Fitting a nanobody to a DUF5753 domain

An aspartate stands out in a loop otherwise rich in glycine and small hydrophobic residues, on a DUF5753 domain-containing protein from Streptosporangiaceae. That protein was the target for a nanobody, which a script mutated, always building on the best design so far, the baseline. Every structure and binding outcome here came from prediction, and none from measurement.

The target: MSICAHRLACEEETRHQRLAMLRHALQQQGHPSTLVRHRHGRWSLKSGGQTVYCGGADGVYAYITQHGLILVPADDDNLAHAVQRLIDGHLR

The starting nanobody: QVQLVESGGGLVQAEGSLRLSCLVSGDVSFFIFIGWYRQAPGKQREFVARILNDGEIKYADSVRGRFTISKDNSKKTLYLQMGSLQPEDTAVYYCRLVDLFDYWGQGTQVTVSS

Co-folded model of the target and the binder:
Amino acid sequence: MSICAHRLACEEETRHQRLAMLRHALQQQGHPSTLVRHRHGRWSLKSGGQTVYCGGADGVYAYITQHGLILVPADDDNLAHAVQRLIDGHLR
Amino acid sequence: QVQLVESGGGLVQAEGSLRLSCLVSGDVSFFIFIGWYRQAPGKQREFVARILNDGEIKYADSVRGRFTISKDNSKKTLYLQMGSLQPEDTAVYYCRLVDLFDYWGQGTQVTVSS
């Protein structure tokens, strides 16, 4: 059964799942991280003193830090790249 | 915040052309994509064309070959050049910019007469 009764609800659930993918990948590399839900239903991922968001819509998503864009898509093909940037700790 | 203002709509005969503009103002340092959507009377809003942050362009199948999206960063303006217009292209056309948030303009009416 579809749980997406509204297009906006589907988009936020997608963004949430993209952050969950990143959390899982970080944990597989031994890096603790925590998903945090905020007002208005937006999620963030906290890892090593950094905060990451997922932005995007219509199948086009990206991981974004509180200081700017990480510059990687939020999908399976780019998870390793996103993990490496977070582990390196060189966010600008 | 970010504001999007569309212009260039109007009444045009079938097979005609129009160029839509979307002026982007406010604190825009980056975007994930920027693009055009349209909503015909009684229908859901649908994707028309978009430009991603890396410059990749995508079109809906129904407009490929007839419409061209472009942008001028110095003027902070997104364009949609519409050619070979048909009555089924009649709609309100909306500019959309997506980053962490989802921004829409108020729309501009395009009416294609037969």

Numbering runs sequentially along each chain, with no antibody scheme. Mutated residues are always the nanobody's, and the residues they touch are the target's.

At the start, the nanobody's CDR1 lay across the target's Gly55, Ala57, Val60, Ala62 and Ile64, while CDR3 ran from Gly56 to Arg42 and Tyr53. The nanobody's Tyr37 and Arg96 held the target's aspartate, Asp58.

The first variant changed Ile57 to Thr in CDR2 and Val98 to Phe in CDR3. Ile57 had no lasting contact, while Val98 rested on Gly56 and Ala57. The predicted outcome was a large loss. Phe98 additionally reached Arg15 and Gly55, but the pose shifted and the nanobody's Asp99 lost its backbone hydrogen bond to Gly56. The ring may have been too bulky to sit so close to the target's main chain.

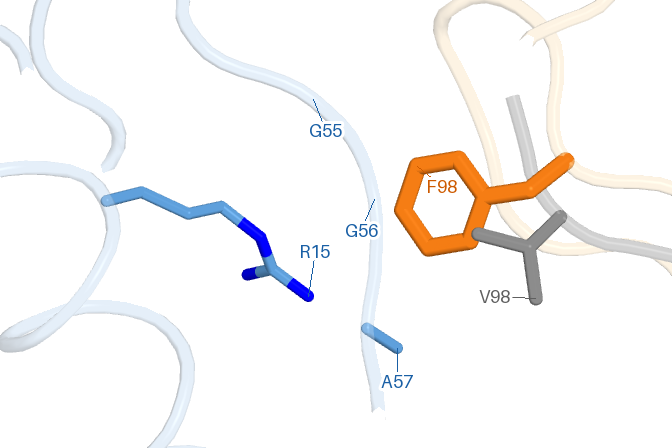
Val98 to Phe, with the old side chain gray, the new one orange and the target's Arg15, Gly55, Gly56 and Ala57 blue. The close-ups each come from a single predicted structure, whose polar contacts are dashed; some don't hold up in repeat predictions, and the text doesn't count them.

Next came Lys58 to Asp in CDR2 and Asp99 to Tyr in CDR3. Lys58 had no steady partner, and Asp99 bonded to Gly56 through its backbone. This variant was expected to bind more strongly, and it became the baseline. Tyr99 lay against Ile64, Gly68 and Ile70 and hydrogen-bonded to the Gly68 backbone, while the nanobody's Phe30 and Ile32 left Ile64. An aromatic ring plausibly suited this hydrophobic patch better than a carboxylate, although the change at 58, still out of contact, may have contributed.

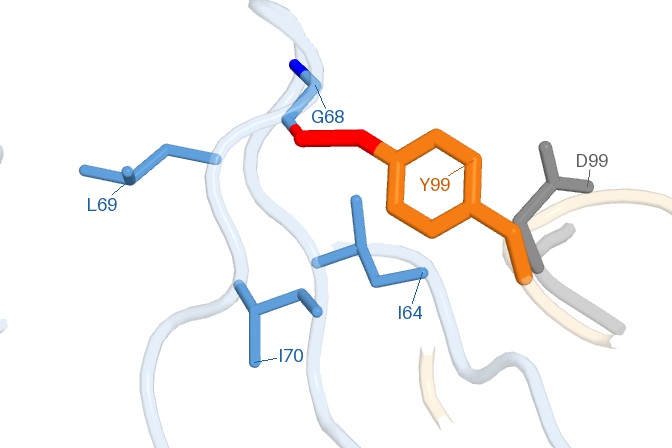
Asp99 to Tyr beside the target's Ile64, Gly68, Leu69 and Ile70.

Tyr99 to Ser was then paired with Leu100 to Ile. Tyr99 covered that patch, and Leu100 leaned on Arg42, Tyr53 and Ile64, with a backbone hydrogen bond to Arg42. The modelled complex was much less stable. Ile100 kept most of leucine's contacts, but Ser99 only grazed the target, and CDR1 settled back onto Ile64. Serine was probably too small to replace the ring.

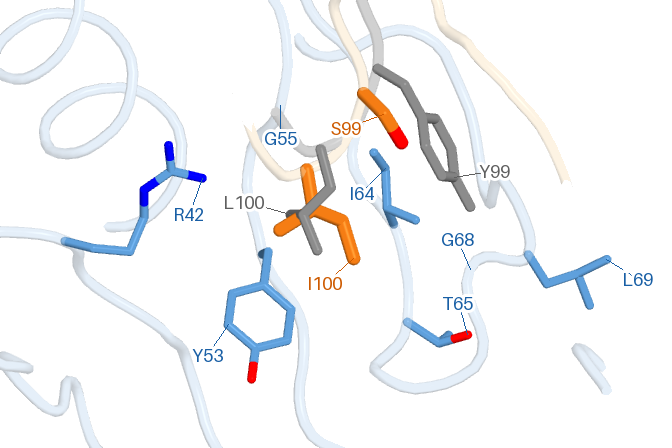
Leu100 to Ile and Tyr99 to Ser near the target's Arg42, Tyr53, Ile64 and Gly68.

Another variant combined Ile32 to Gln with Tyr99 to Ser. Ile32, in CDR1, sat on Gly55, Val60 and Ala62, and Tyr99 on the patch around Ile70. The pair seemed to hurt predicted binding badly. No reliable pose emerged, so there were no contacts to read, but making both hydrophobic contact points polar was a likely cause.

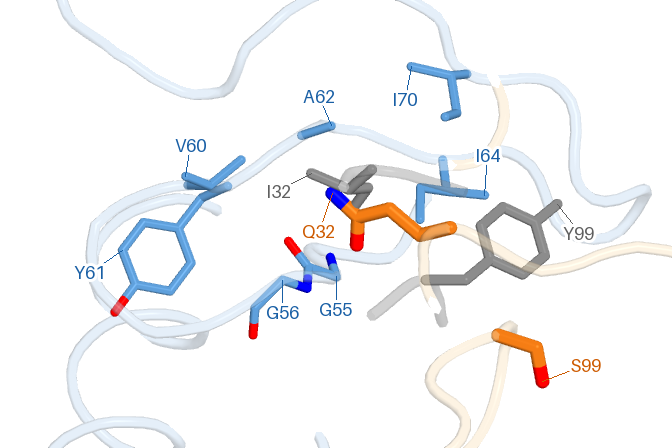
Ile32 to Gln and Tyr99 to Ser, with the target's Gly55, Val60, Ala62, Ile64 and Ile70.

Ile32 to Leu and Leu100 to Phe kept both sites hydrophobic, the first facing Gly55, Val60 and Ala62, the second Arg42, Tyr53 and Ile64. What they brought was a decline in computed binding. Phe100 retained leucine's partners, but Leu32 traded Gly55 and Val60 for Ile70. The nanobody's Leu52 also lost Val60, and Tyr99 stopped resting on Gly68. Shape apparently mattered as well as hydrophobicity.

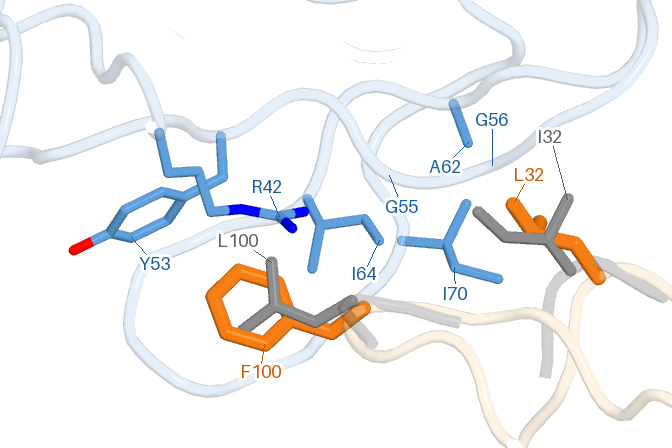
Ile32 to Leu and Leu100 to Phe, with the target's Arg42, Tyr53, Ala62, Ile64 and Ile70.

Arg50 to Leu, in CDR2, came with Tyr99 to Asn. Arg50 only brushed the target's Asp58 and Val60, whereas Tyr99 lay against Ile64, Gly68 and Ile70. The complex was predicted to form far less readily. The nanobody could not be placed with confidence. Asparagine can make hydrogen bonds, but it presumably lacked the reach and nonpolar surface of tyrosine.

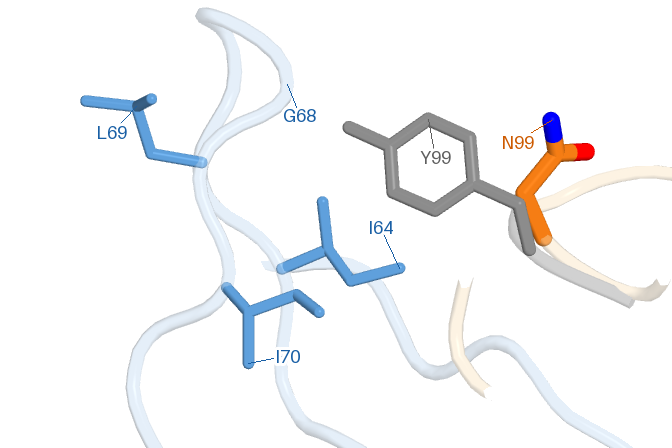
Tyr99 to Asn beside the target's Ile64, Gly68, Leu69 and Ile70.

The same positions, one at the edge of Val60 and the other on the isoleucine patch, next went from Arg50 to Met and Tyr99 to Trp. Against the baseline, the computed result was a heavy loss. Met50 settled on Val60, but Trp99 touched only Gly68, without the hydrogen bond, and Leu100 came off Ile64. The larger ring seemed to fit poorly between the isoleucines.

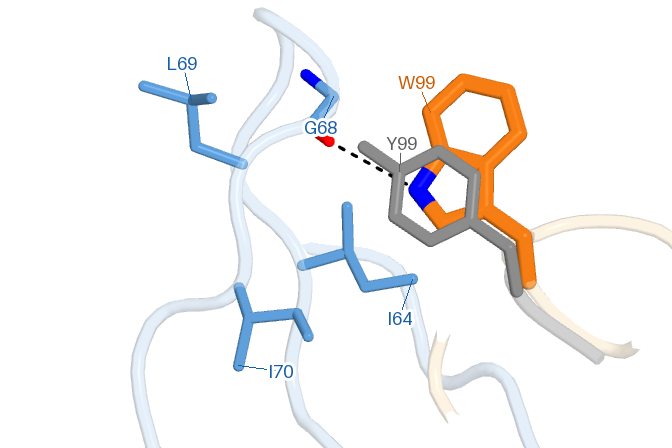
Tyr99 to Trp beside the target's Ile64, Gly68, Leu69 and Ile70.

Val98 to Thr and Leu100 to Val altered the residues flanking the tyrosine, which touched Gly56 and Ala57 on one side and Arg42, Tyr53 and Ile64 on the other. Much weaker binding was predicted. Thr98 let go of Ala57, and Val100 kept its backbone bond to Arg42 but no longer packed against it. The nanobody's Ile32 left Val60, and its Arg96 approached the target's Arg15. A shorter side chain at 100 and repulsion between the arginines could both have contributed.

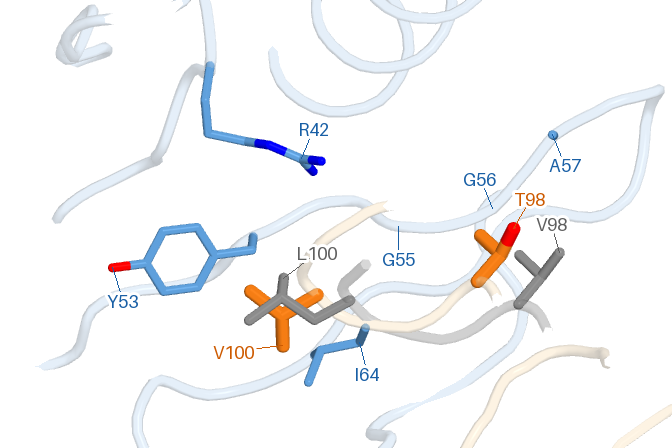
Leu100 to Val and Val98 to Thr, with the target's Arg42, Tyr53, Gly56, Ala57 and Ile64.

In CDR1, Phe30 to Val and Ile32 to Val were tried together. Phe30 lay on Leu69, and Ile32 on Gly55, Val60 and Ala62. The complex came out more stable in the prediction, and both valines entered the baseline. Val30 met Ile70, while Val32 kept isoleucine's partners and added Gly56 and Tyr61. Smaller side chains may have let the loop nestle closer, though neither mutation was tested alone.

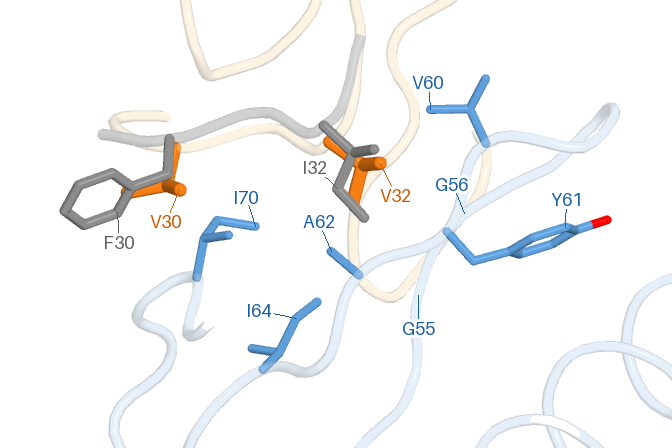
Ile32 to Val and Phe30 to Val, with the target's Gly56, Val60, Tyr61, Ala62 and Ile70.

Tyr99 to Phe was joined by Leu100 to Ser. In this baseline, Tyr99 had a backbone bond to Gly56 as well as its hold on Ile64, Gly68 and Ile70, and Leu100 covered Tyr53 and Ile64. The mutations appeared very harmful to modelled binding. Phe99 lost Ile70 and, lacking a hydroxyl, the bond to Gly68. Ser100 hydrogen-bonded to Arg42 but packed against nothing, which was probably poor compensation.

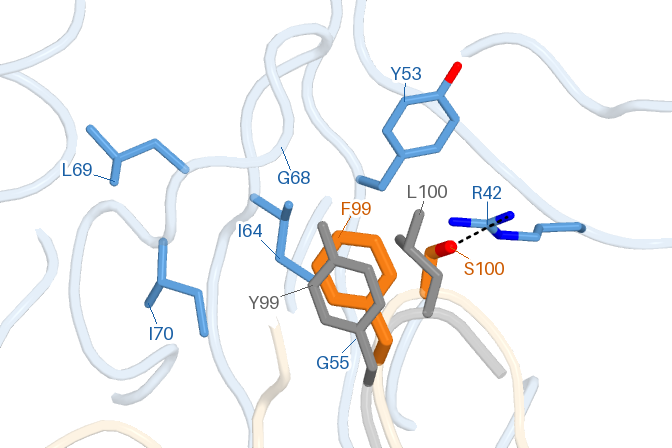
Tyr99 to Phe and Leu100 to Ser, with the target's Arg42, Tyr53, Ile64, Gly68 and Ile70.

Val32 to Glu and Phe101 to Gln followed. Val32 was tucked against Val60, Tyr61, Ala62 and the glycines, while Phe101 in CDR3 just skimmed Arg42. Introducing them gave a steep decline in predicted binding. There was no trustworthy pose, but a charge pressed into the nonpolar surface under position 32 was the likelier problem.

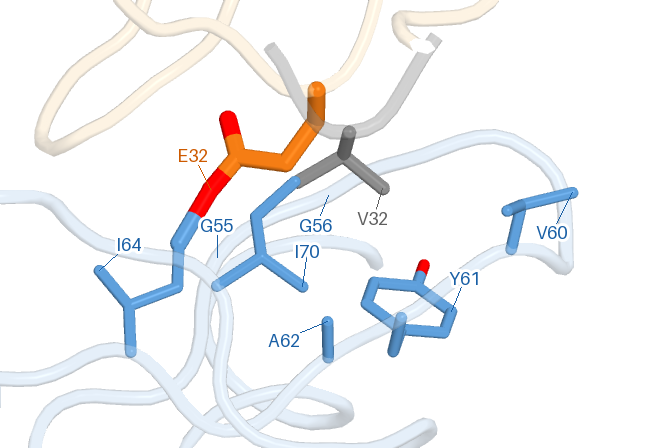
Val32 to Glu, with the target's Gly55, Gly56, Val60, Tyr61 and Ala62.

Arg50 to Tyr and Leu100 to Asp replaced residues that now rested on Val60 and on Tyr53 and Ile64, respectively. In the model, the complex formed much less readily. Again the pose was uncertain. Even with the target's Arg42 nearby, aspartate would be an unlikely substitute for leucine on a hydrophobic surface.

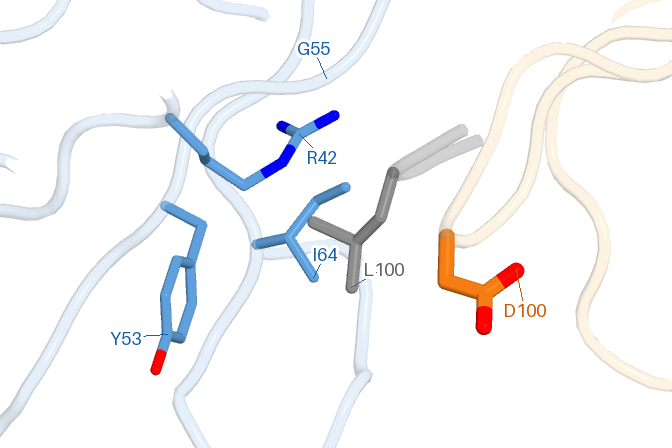
Leu100 to Asp, laid onto the earlier design's pose, with the target's Arg42, Tyr53, Gly55 and Ile64.

Tyr99 to Phe returned with Leu100 to Glu, again changing the neighbours that shared Ile64 and bonded to Gly68 and Arg42. The predicted outcome was a severe loss. Phe99 kept the tyrosine's packing but not its bond to Gly68. Glu100 hardly touched the target and made no salt bridge with Arg42, which the nanobody's Phe101 now leaned on. Losing leucine's packing probably mattered, though the missing hydroxyl could have too.

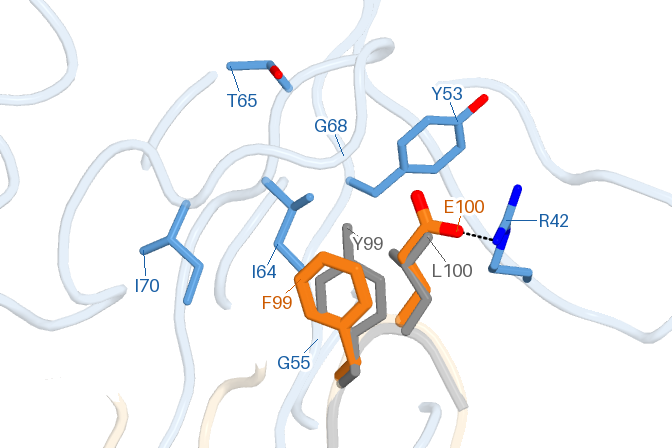
Tyr99 to Phe and Leu100 to Glu, with the target's Arg42, Tyr53, Ile64, Gly68 and Ile70.

Phe33 to Met was tested with Phe101 to Trp. Phe33, in CDR1, covered Ala57 and Val60, and Phe101 sat at the fringe of Arg42. This variant was expected to bind more weakly. Trp101 made firmer contact with Arg42, but Met33 exchanged Val60 for the target's Asp58, and Val32 lost Gly55. A flexible chain may have covered this loop less well than a flat ring.

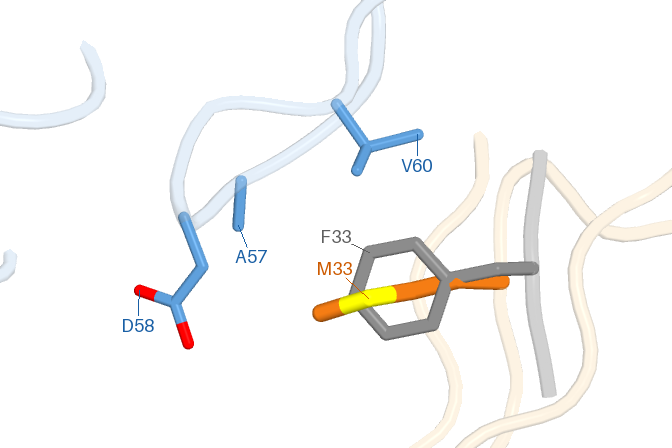
Phe33 to Met beside the target's Ala57, Asp58 and Val60.

Val98 to Ser and Asp102 to Glu both fell in CDR3, where Val98 lay on Gly56 and Ala57 and Asp102 had no regular contact. With them the modelled complex was more stable, and both were carried forward. Ser98 touched the loop only lightly, Glu102 formed a salt bridge with the helical Arg15, and the nanobody's Arg50 gained a hydrogen bond to the backbone of the target's Asp58. Glutamate's extra methylene plausibly supplied the reach, although serine's share was not isolated.

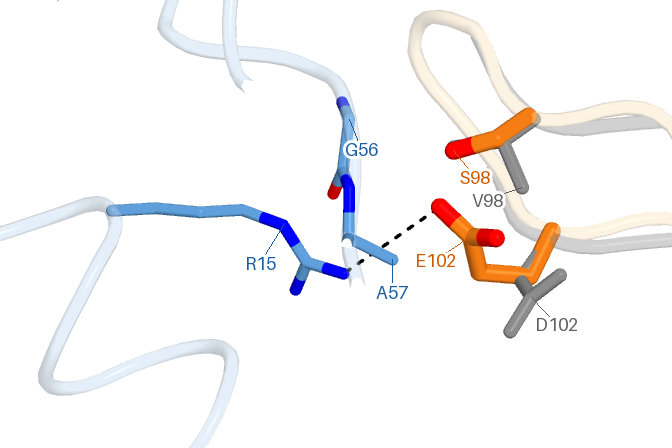
Val98 to Ser and Asp102 to Glu, with the target's Arg15, Gly56 and Ala57.

Then came Phe33 to Trp and Asn53 to Met. Phe33 still covered Ala57 and Val60, and Asn53 in CDR2 touched Ile70. The pair seemed to make little difference to predicted binding, and the baseline stayed. Trp33 kept the packing and bonded to the Ala57 backbone, while Met53 extended to Ala62 and Pro73. The contacts did not explain why these additions brought no gain.

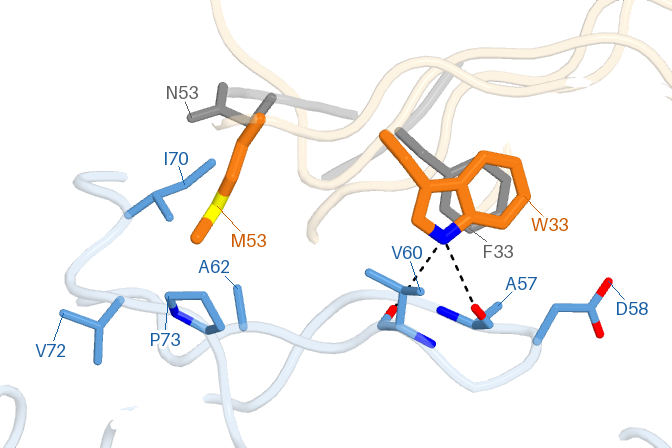
Phe33 to Trp and Asn53 to Met, with the target's Ala57, Val60, Ala62, Ile70 and Pro73.

Arg50 to Tyr was next combined with Phe101 to Trp. Arg50 now bonded to the backbone of the target's Asp58, and Phe101 still grazed Arg42. Together they produced a decline in computed binding. Tyr50 lay on Val60 without that bond, and Trp101 only brushed His40 and Arg42. Losing the bond may have outweighed a new salt bridge between the nanobody's Arg96 and the target's Glu11.

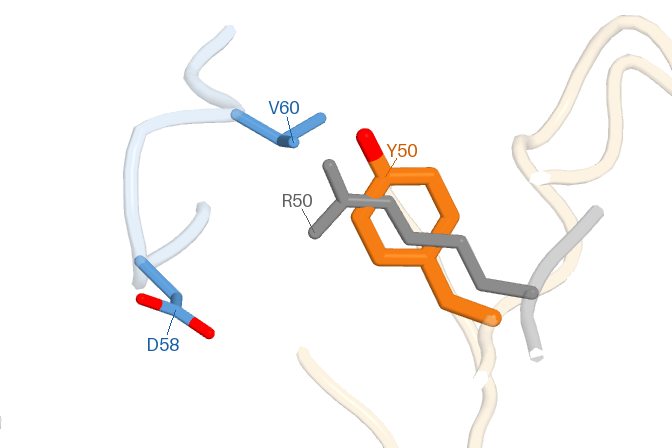
Arg50 to Tyr beside the target's Asp58 and Val60.

Val30 to Phe and Asp58 to Lys restored two of the nanobody's starting residues. Val30 touched Ile70, while its Asp58 had no steady contact. The complex was predicted to form far less readily. Phe30 scarcely reached Ile70, and Lys58 formed a salt bridge with the target's Asp58, which lost its hydrogen bonds to the nanobody's Tyr37 and Arg50. Phe33 also slipped off Val60. Despite new contacts with the target's Leu8 and Glu11, the rearrangement seemed a poor trade, and either mutation could have driven it.

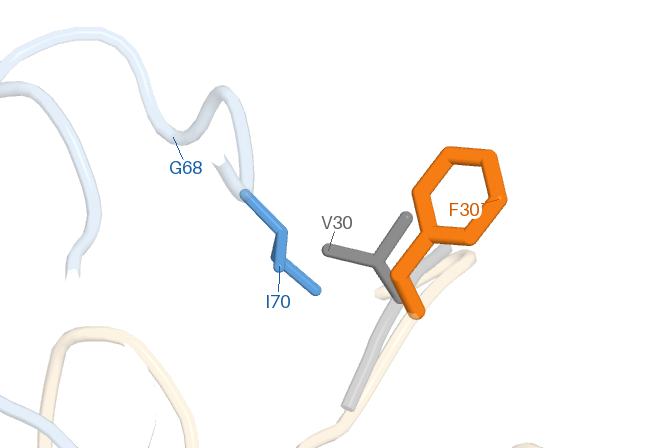
Val30 to Phe beside the target's Gly68 and Ile70.

Leu52 to Tyr in CDR2 accompanied Arg96 to Lys in CDR3. Leu52 sat on Val60, and Arg96 by now only skirted Ala57 and the target's Asp58. The computed outcome was a loss. Tyr52 stayed on Val60 and Lys96 made a salt bridge with the target's Asp58, but Arg50 lost its bond to that residue's backbone. Here too, a new ion pair apparently failed to make up for disturbing the loop's existing partners.

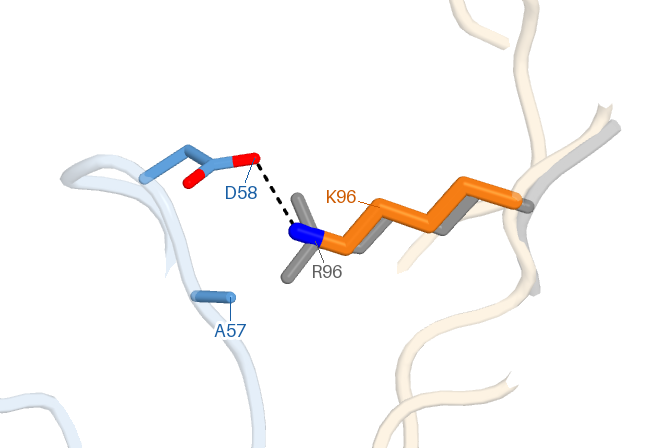
Arg96 to Lys beside the target's Ala57 and Asp58.

The best design overall carried Phe30 to Val, Ile32 to Val, Lys58 to Asp, Val98 to Ser, Asp99 to Tyr and Asp102 to Glu. It was predicted to bind far better than the start, with a confidently modelled interface.

Its sequence: QVQLVESGGGLVQAEGSLRLSCLVSGDVSVFVFIGWYRQAPGKQREFVARILNDGEIDYADSVRGRFTISKDNSKKTLYLQMGSLQPEDTAVYYCRLSYLFEYWGQGTQVTVSS

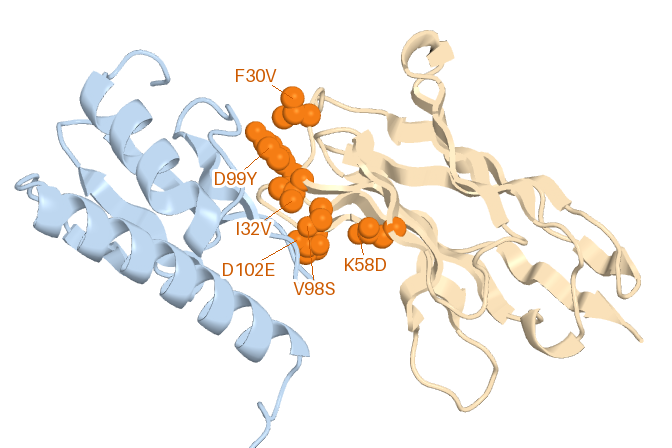
The final complex, with the target pale blue, the nanobody pale orange and side chains that differ from the start as orange spheres.

The predictions favored a binder anchored by Tyr99 and Leu100. The tyrosine covered the target's Ile64, Gly68 and Ile70 and bonded to the backbone at Gly56 and Gly68, while the leucine covered Tyr53 and Ile64 and held Arg42 through its own backbone. Every variant that replaced either fared worse, though always with a second mutation present. In CDR1, the predictions preferred compact valines at 30 and 32, against the target's Ile70 and the stretch from Val60 to Ala62, and an aromatic ring at 33 over Ala57 and Val60.

Around that core, they favored the binder's Tyr37 and Arg50 hydrogen-bonding to the target's Asp58, Leu52 on Val60, a small residue at 98, and a glutamate at 102 to reach Arg15. They argued against polar or charged side chains at 32 and 100, a shorter side chain or larger ring at 99, bulk at 98, and new salt bridges to the target's Asp58 that came at the cost of its existing hydrogen bonds.